# Interface mutations in a nanobody designed against an archaeal 4Fe-4S binding protein

The target was a 4Fe-4S binding protein from an Archaeoglobi archaeon.

Target sequence: MRIYIRFSPKIVGNPIISKVILSTGAPINILRAKIDHSGGEMLLEVPDEFSERVVSEFRKCGVEIREVRTAVEHDRERCIDCGLCISICPTSVFSFSRDFMLELDEKRCVQCGICVSSCPHGALSLVRT

Starting nanobody, numbered sequentially like the target: EVQLVESGGGLVQTGGSLRLSCTASGSNAFLGMMGWYRQVPGTQYELVAGIAYIGVTMYEDSVKGRFTISRDNAKNTLYLQMNSLKPEDTGMYYCAGRRGGYYEPSWGQGTQVTVSS

A model of the two together, with the target as the first chain:
């Protein structure tokens, strides 16, 4: 399960991630993090069996939290099969099938947005749940 | 419509080399993905190799290291360099290309490759 958390400046200095790991025993993986003076945001991967406990513990710490189900969407009608997204994706979301159709392994996406901004035909978008 | 015309097939001995070419002509349609398929009579088509417009390649495992796909986008021409040829490489080789969207692939008429023992 992938979750997005956002936290305010007043709690950014607290050891939120470590407290949640210690209290739940969950092996939480950080896929992307952005932290500055206005607060922070993170994309996390949590094993499904821990997901309810981890979400509960984060809410107790005052973080905004939501589940992320689909990170990138492909519009086949706009796609020209040029391969640019394959070259630029840092986590190998995109590949060609044996019939030369673009395929997405959405679980690899870390929502960096590089493919969306780079696609010359606007065939890719970030999806929020 | 886009027309694809293959050339460069022929008869060669085991261990030999051939270079296939495929030239796209006709409409101004962009071909994002192009490649080669082959068929031995009585079998299904088998992917050999593919190449995207920007140069991303894919190869069937049985041809990796022996075959090299390339394209010249300015000439709308696709190439397949086939080295260290084996009798099991014998078949009809077809050029194919996609112009994106839900359009069906364009196919060539095929060129015969025969590798003798």
């Amino acid at each position: 399960m992938r979750i997005y958390i956002r936290f305010s400046p007043k709690i950014v200095g607290n050891p939120i991630i470590s407290k949640v790991i210690l209290s739940t025993g969950a092996p939480i993986n950080i896929l992307r993090a952005k932290i500055d003076h206005s607060g922070g945001e993170m994309l996390l991967e949590v094993p499904d069996e821990f997901s309810e406990r981890v979400v509960s513990e984060f809410r107790k710490c005052g973080v905004e939290i939501r589940e992320v189900r689909t990170a990138v969407e492909h519009d086949r009608e706009r796609c020209i099969d040029c391969g640019l997204c394959i070259s630029i994706c840092p986590t190998s979301v995109f590949s060609f099938s044996r019939d030369f159709m673009l395929e997405l392994d959405e679980k690899r996406c870390v929502q960096c947005g590089i493919c969306v901004s780079s696609c010359p035909h606007g065939a890719l978008s970030l999806v929020r749940t | 419509e886009v027309q694809l015309v293959e050339s460069g097939g022929g008869l060669v001995q085991t261990g030999g080399s051939l270079r296939l070419s495929c030239t796209a002509s006709g409409s101004n349609a962009f071909l994002g993905m192009m490649g080669w398929y082959r068929q031995v009579p009585g079998t299904q088509y088998e992917l050999v190799a593919g190449i995207a417009y920007i140069g991303v390649t894919m190869y069937e495992d049985s041809v990796k290291g022996r075959f090299t796909i390339s394209r010249d986008n300015a000439k709308n021409t696709l190439y397949l360099q086939m080295n260290s040829l084996k009798p099991e490489d014998t078949g009809m080789y077809y050029c194919a290309g996609r112009r994106g969207g839900y359009y069906e692939p364009s196919w060539g008429q095929g060129t015969q490759v025969t590798v003798s023992s």

All structures and effects on binding described here were computed, not measured.

## Gly35 to Asn, Gly100 to Tyr and Tyr102 to Leu

Predicted binding was greatly reduced after mutating the binder's Gly35 to Asn, Gly100 to Tyr and Tyr102 to Leu. Gly35 had lain near target Phe100, Gly100 had skirted Arg76 and Cys79 to Asp81, and Tyr102 had rested against Arg76 and Glu77. The variant could not be placed reliably, perhaps because the glycine sites lacked room.

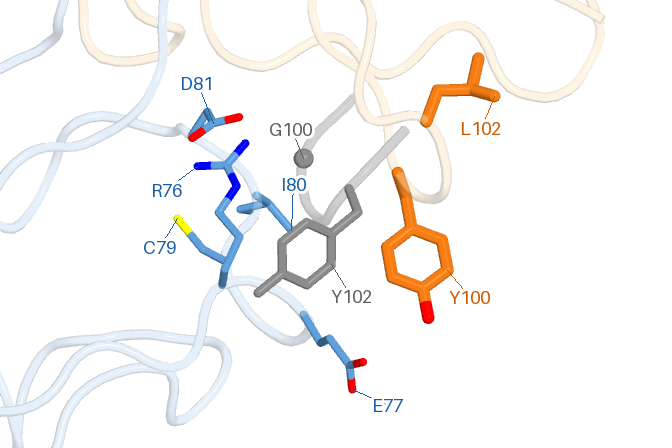
Gly100 to Tyr and Tyr102 to Leu, overlaid on the earlier pose near target Arg76 and Asp81, with old side chains gray, new ones orange and target residues blue. Here and below, any dashes link polar atoms that lie close in one sampled model; the text counts only contacts that most of the models share.

## Met58 to Asp, Arg98 to His and Tyr102 to Gln

For Met58 to Asp, Arg98 to His and Tyr102 to Gln, the prediction was far worse, with no dependable complex. Met58 had covered target Phe100, a nonpolar surface ill suited to a carboxylate. Binder Arg98 had hydrogen-bonded to the target's Asp99 backbone and touched Phe100 and Met101, which histidine might not reach.

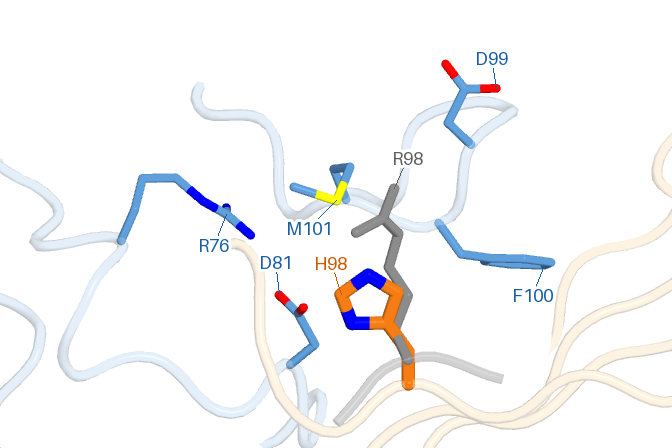
Arg98 to His beside target Asp99, Phe100 and Met101.

## Val56 to Met and Gly101 to Asp

Bearing Val56 to Met and Gly101 to Asp, the binder was predicted to bind much less strongly. Val56 had met target Ile86, while the Gly101 backbone had hydrogen-bonded to Arg76 and Cys79. No settled arrangement emerged; so close an approach of backbones may leave little space for a side chain.

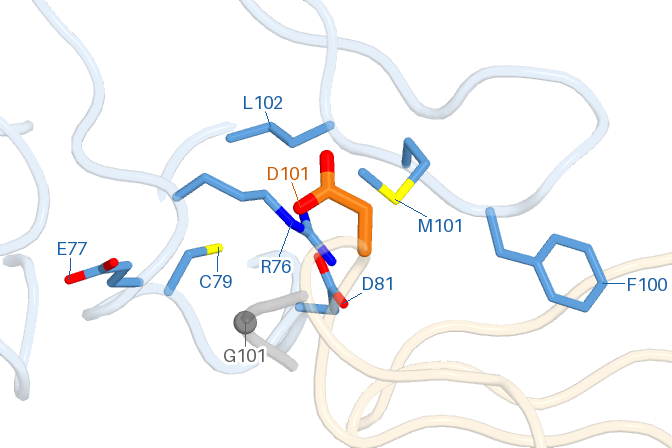
Gly101 to Asp, overlaid on the earlier pose near target Arg76 and Cys79.

## Gly50 to Ser, Tyr53 to Phe and Tyr102 to Ile

Upon mutation of Gly50 to Ser, Tyr53 to Phe and Tyr102 to Ile, the modelled complex formed far less readily. Gly50 had only grazed target Phe100, and Tyr53 had grazed Cys82. Serine may have crowded the former site, but without a trustworthy structure the loss could not be assigned.

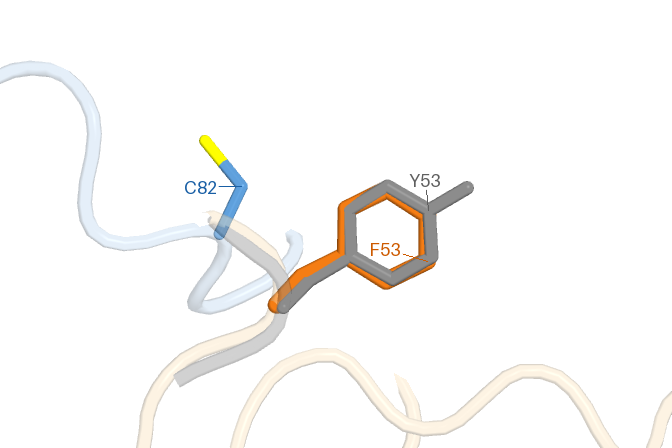
Tyr53 to Phe beside target Cys82.

## Phe30 to Asp and Gly101 to Pro

Phe30 to Asp with Gly101 to Pro was expected to lower affinity. Asp30 gave up the nonpolar contact with target Ile80. Pro101 kept a backbone hydrogen bond to Arg76 but lost the one to Cys79, consistent with proline's lack of an amide hydrogen. Binder Met33 and Tyr37 also lost hydrogen bonds, and new bonds from binder Tyr53 and Arg98 to target Asp81 evidently did not compensate.

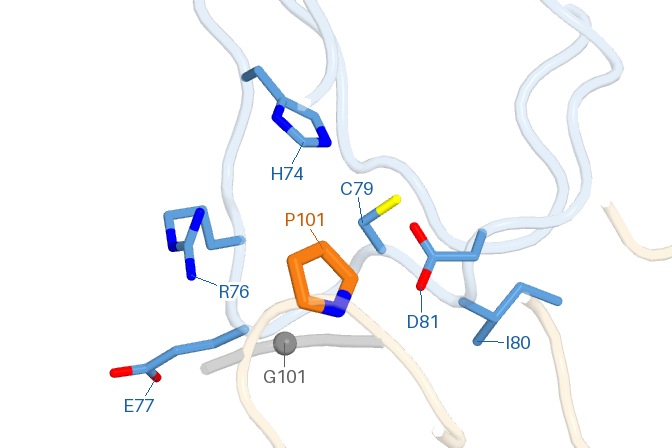
Gly101 to Pro near target Arg76, Cys79 and Asp81.

## Ile54 to Gly, Gly100 to Ala and Tyr102 to Leu

As a result of Ile54 to Gly, Gly100 to Ala and Tyr102 to Leu, computed affinity decreased. Gly54 retained the backbone hydrogen bond to target Cys82 but surrendered the packing against Cys82, Gly83 and Leu84. Ala100 reached Ile80, whereas Leu102 merely brushed Arg76. The binder's backbone bonds from Met33 to Asp81 and from Gly101 to Arg76 also disappeared, and these losses probably outweighed the contacts gained.

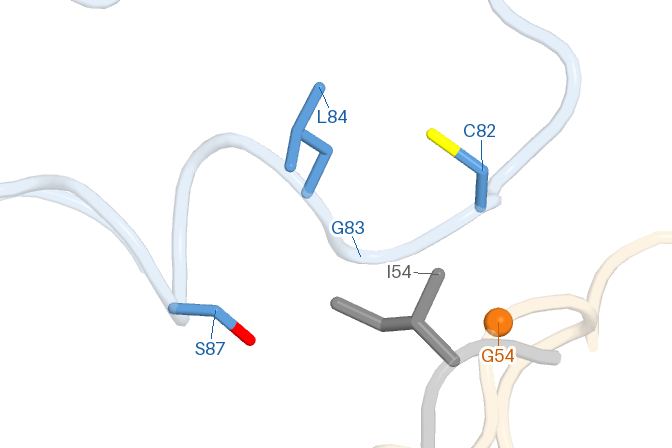
Ile54 to Gly beside target Cys82, Gly83 and Leu84.

## Ala96 to Phe and Gly100 to Lys

Predicted binding fell sharply after Ala96 to Phe and Gly100 to Lys. Ala96 had sat at the edge of target Phe100. Although a ring there and a positive charge near target Asp81 might seem complementary, no credible complex resulted. Bulk at binder position 100 was again a possible cause.

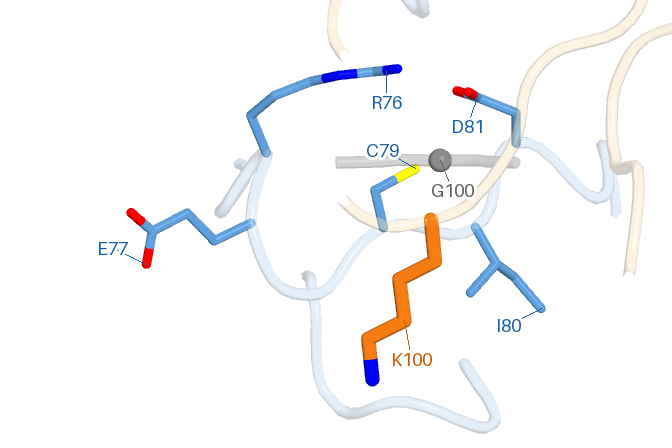
Gly100 to Lys, overlaid on the earlier pose near target Cys79, Ile80 and Asp81.

## Gly32 to Asp, Ile54 to Leu and Val56 to Ala

Gly32 to Asp, Ile54 to Leu and Val56 to Ala were together predicted to be far worse, leaving the binder's position uncertain. Gly32 had bordered target Ile80 to Cys82, so aspartate may have been repelled by Asp81. The other mutations reshaped or shortened the side chains facing target Leu84 and Ile86.

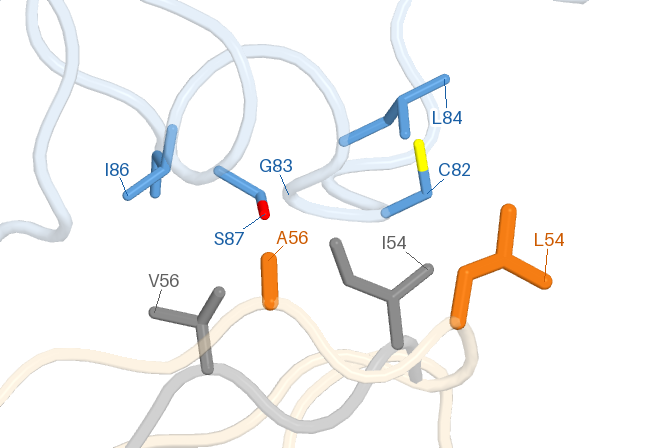
Ile54 to Leu and Val56 to Ala near target Leu84 and Ile86.

## Ala52 to Gly, Tyr53 to Phe and Arg98 to Tyr

With Ala52 to Gly, Tyr53 to Phe and Arg98 to Tyr, the binder was expected to bind much more weakly. Glycine removed the methyl group that had touched target Phe96, and tyrosine put a rigid ring in place of a flexible chain beside Asp99 and Phe100. No reliable structure was available to separate these effects.

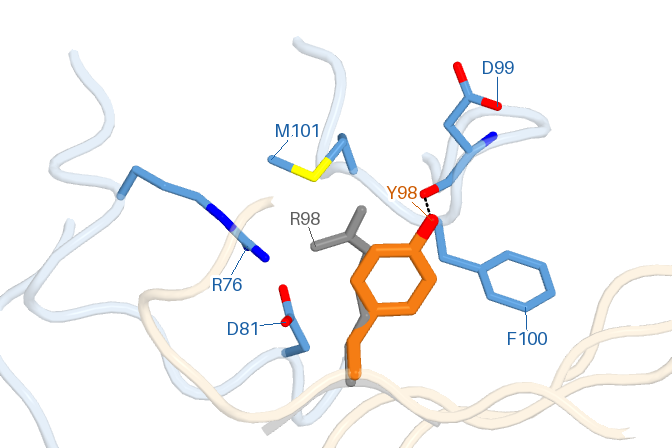
Arg98 to Tyr near target Asp81, Asp99 and Phe100.

## Ile54 to Val and Tyr102 to Gly

Upon Ile54 to Val and Tyr102 to Gly, the modelled complex formed about as readily as before, and the starting design remained the running best. Valine, β-branched like isoleucine, preserved the backbone bond to target Cys82 and the packing on Cys82, Gly83 and Leu84. Gly102 all but abandoned Arg76 and Glu77, and binder Gly101 lost a bond to Arg76. The ring at 102 thus appeared dispensable, although relief of the repulsion between binder Arg98 and target Arg76 may have masked a cost.

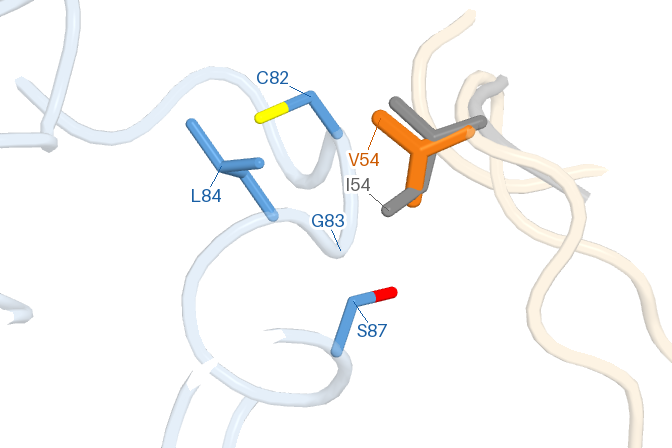
Ile54 to Val beside target Cys82, Gly83 and Leu84.

## Tyr53 to Trp, Ala96 to Lys and Arg98 to Ser

Tyr53 to Trp, Ala96 to Lys and Arg98 to Ser were expected to raise affinity, and this variant became the running best. Trp53 made fuller contact with target Cys82. Lys96 lay against Phe100 and hydrogen-bonded to the Asp99 backbone, taking over roles of the former arginine. Ser98 hydrogen-bonded to Asp81 and placed no positive charge near Arg76. Binder Gly100 also gained a backbone bond to Asp81 and Val56 reached Ser87, while Ala52 left Phe96. The benefit plausibly came from these changes together, since none was isolated.

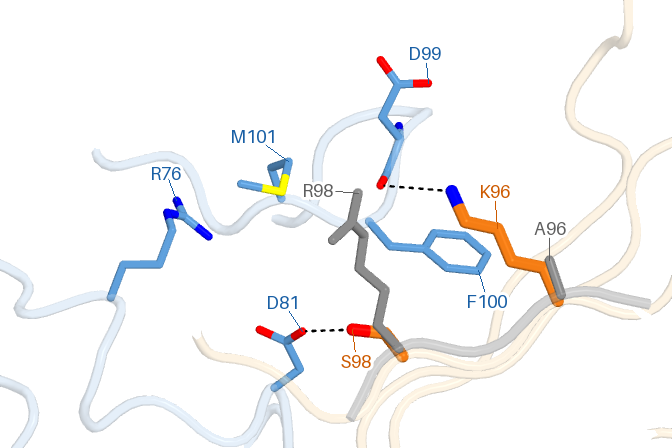
Arg98 to Ser and Ala96 to Lys near target Asp81, Asp99 and Phe100.

## Gly32 to Asn, Gly50 to Val and Gly100 to Met

Following Gly32 to Asn, Gly50 to Val and Gly100 to Met, computed affinity dropped far below that of the new running best. All three glycines had adjoined the target, with Gly100 bonded through its backbone to Asp81. The absence of a well-defined complex suggested crowding at one or more sites.

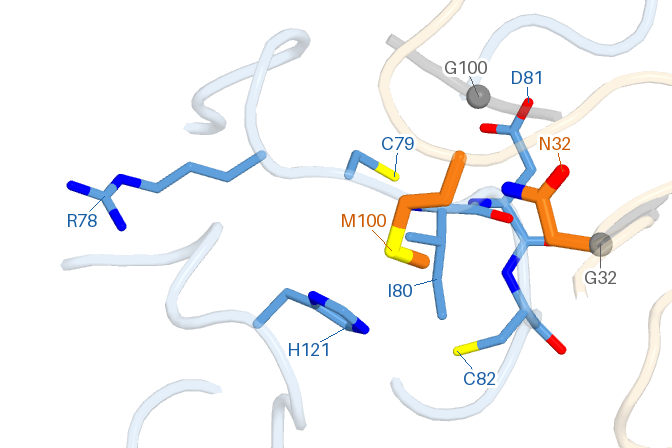
Gly100 to Met and Gly32 to Asn, overlaid on the earlier pose near target Ile80, Asp81 and Cys82.

## Arg99 to Phe and Gly101 to Tyr

Predicted binding was much diminished after Arg99 to Phe and Gly101 to Tyr. Arg99 had made only glancing contact with target Cys79 and Ile80, whereas Gly101 had paired backbones with Arg76 and Cys79. The variant found no convincing placement, possibly because tyrosine obstructed that pairing.

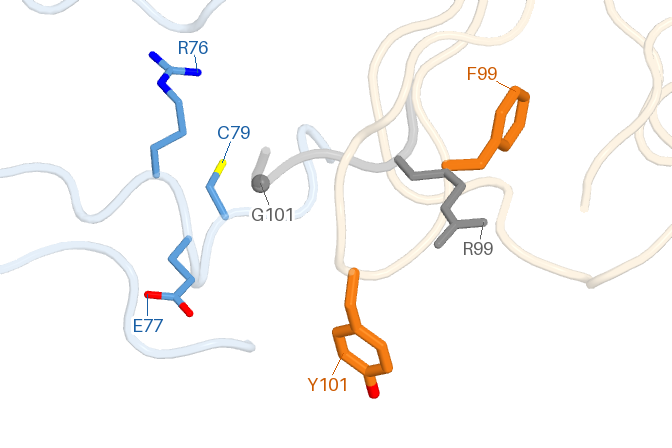
Gly101 to Tyr and Arg99 to Phe, overlaid on the earlier pose near target Arg76, Glu77 and Cys79.

## Gly35 to Leu, Ile54 to Met and Ser98 to Glu

For Gly35 to Leu, Ile54 to Met and Ser98 to Glu, the computed result was far worse, and the binding mode was unresolved. Glutamate replaced a hydrogen-bond partner of target Asp81 with a like charge. Leucine may also have crowded target Phe100, and methionine lacked the branched shape that had fitted beside Leu84.

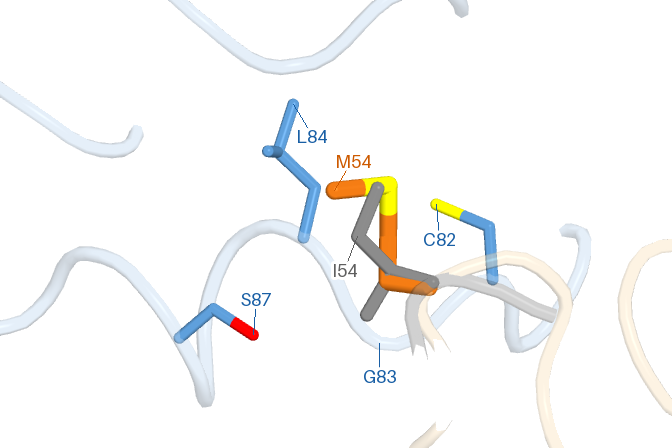
Ile54 to Met beside target Cys82, Gly83 and Leu84.

## Gly32 to Ile and Ser98 to Asn

Carrying Gly32 to Ile and Ser98 to Asn, the binder was predicted to bind far less strongly and had no reliable orientation. Both sites had adjoined target Asp81. Asparagine can donate hydrogen bonds as serine does, so the added size at either position was a plausible explanation.

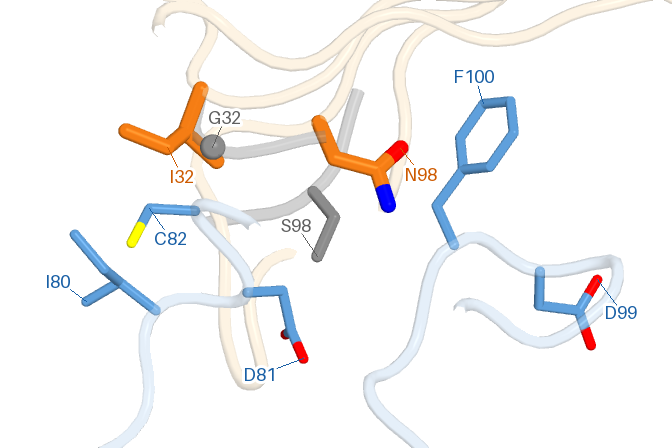
Gly32 to Ile and Ser98 to Asn near target Ile80, Asp81 and Cys82.

## Ile54 to Gly and Gly100 to Pro

Upon Ile54 to Gly and Gly100 to Pro, the modelled complex formed much less readily. Gly54 again kept its bond to target Cys82 but lost Gly83 and Leu84. Pro100, having no amide hydrogen, gave up the bond to Asp81. Backbone pairings of binder Met33 with Asp81 and Gly101 with Cys79 were lost too, suggesting a wider loosening along this target loop.

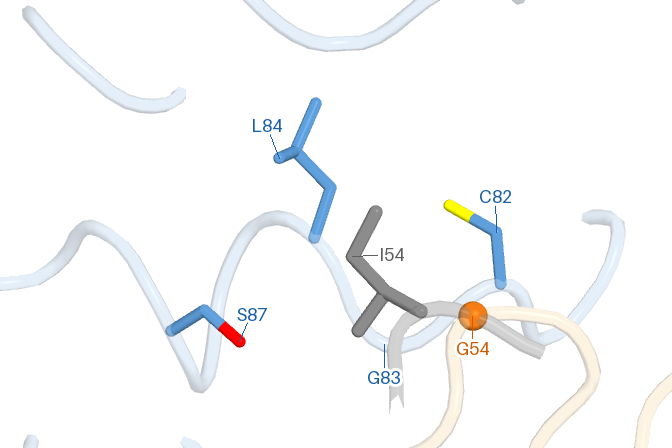
Ile54 to Gly near target Gly83, Leu84 and Ser87.

## Phe30 to Gln, Trp53 to Tyr and Ile54 to Leu

Phe30 to Gln, Trp53 to Tyr and Ile54 to Leu were expected to lower affinity substantially. Gln30 did not hold target Ile80, and Tyr53 scarcely reached Cys82. Leu54 kept the backbone bond and Leu84 but lost Gly83, while binder Val56 left Ser87. The accumulated loss of packing probably accounted for the decline.

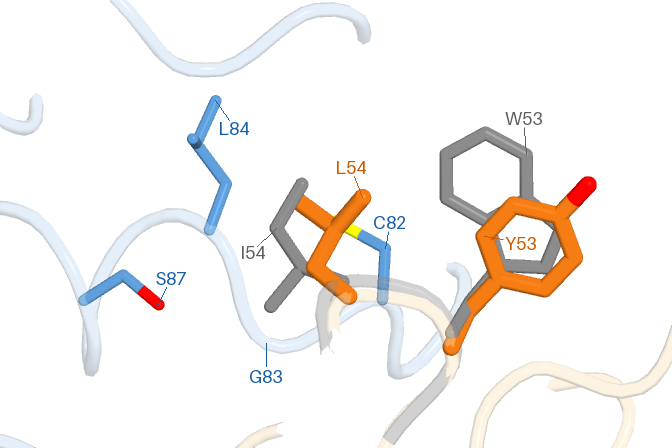
Ile54 to Leu and Trp53 to Tyr near target Cys82, Gly83 and Leu84.

## Phe30 to Tyr and Trp53 to Phe

As a result of Phe30 to Tyr and Trp53 to Phe, predicted affinity increased, and both mutations were retained. Tyr30 stayed against target Ile80 and added a hydrogen bond to its backbone, while Phe53 maintained the contact with Cys82. The new bond was a plausible source of the gain, though it was not tested alone. Phe53 had appeared in two much poorer variants, so their other mutations were probably responsible there.

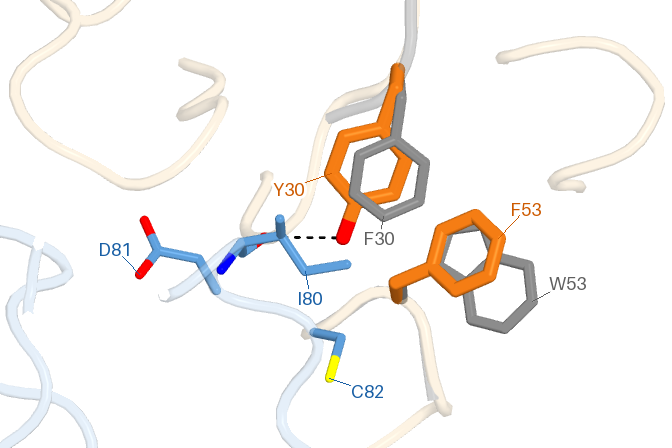
Phe30 to Tyr and Trp53 to Phe near target Ile80, Asp81 and Cys82.

## The resulting design and the target's preferences

The best design overall carried Tyr30, Phe53, Lys96 and Ser98. It was predicted to bind far better than the starting nanobody, with moderate confidence in its interface.

Final sequence: EVQLVESGGGLVQTGGSLRLSCTASGSNAYLGMMGWYRQVPGTQYELVAGIAFIGVTMYEDSVKGRFTISRDNAKNTLYLQMNSLKPEDTGMYYCKGSRGGYYEPSWGQGTQVTVSS

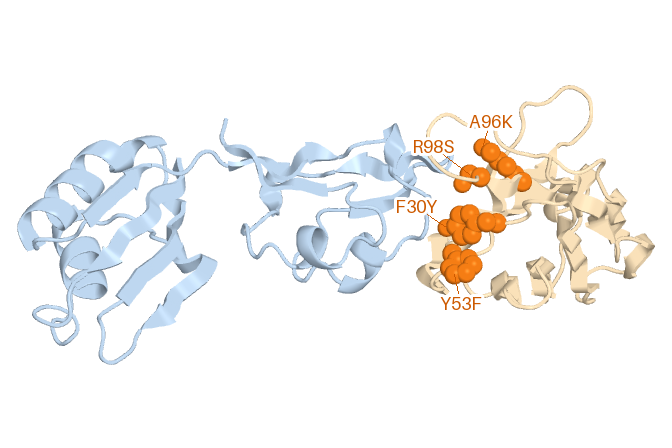
The whole final complex, with the target pale blue, the binder pale orange and side chains differing from the start as orange spheres.

The predictions favored close backbone contact along the target's Arg76 to Cys82 stretch, supplied by binder Met33, Ile54, Gly100 and Gly101. Around it, they favored tyrosine at binder position 30 for Ile80, phenylalanine or tryptophan at 53 for Cys82, isoleucine or valine at 54 for Gly83 and Leu84, and a small hydrogen-bond donor at 98 for Asp81, accompanied by lysine at 96.

On the other side of the site, binder Met33, Tyr37, Leu47, Met58 and Lys96 covered target Phe96 and Phe100, and Glu60 formed a salt bridge with target Arg98. Of these, Met33, Tyr37, Leu47 and Glu60 were never varied.

The predictions disfavored every variant that replaced binder glycine 32, 35, 50, 100 or 101, introduced an acid near target Asp81, or removed the ring at binder position 30. Because mutations always came in groups, these preferences remain inferences, but together they point to a binder that stays compact against the target loop and places its larger nonpolar side chains around it.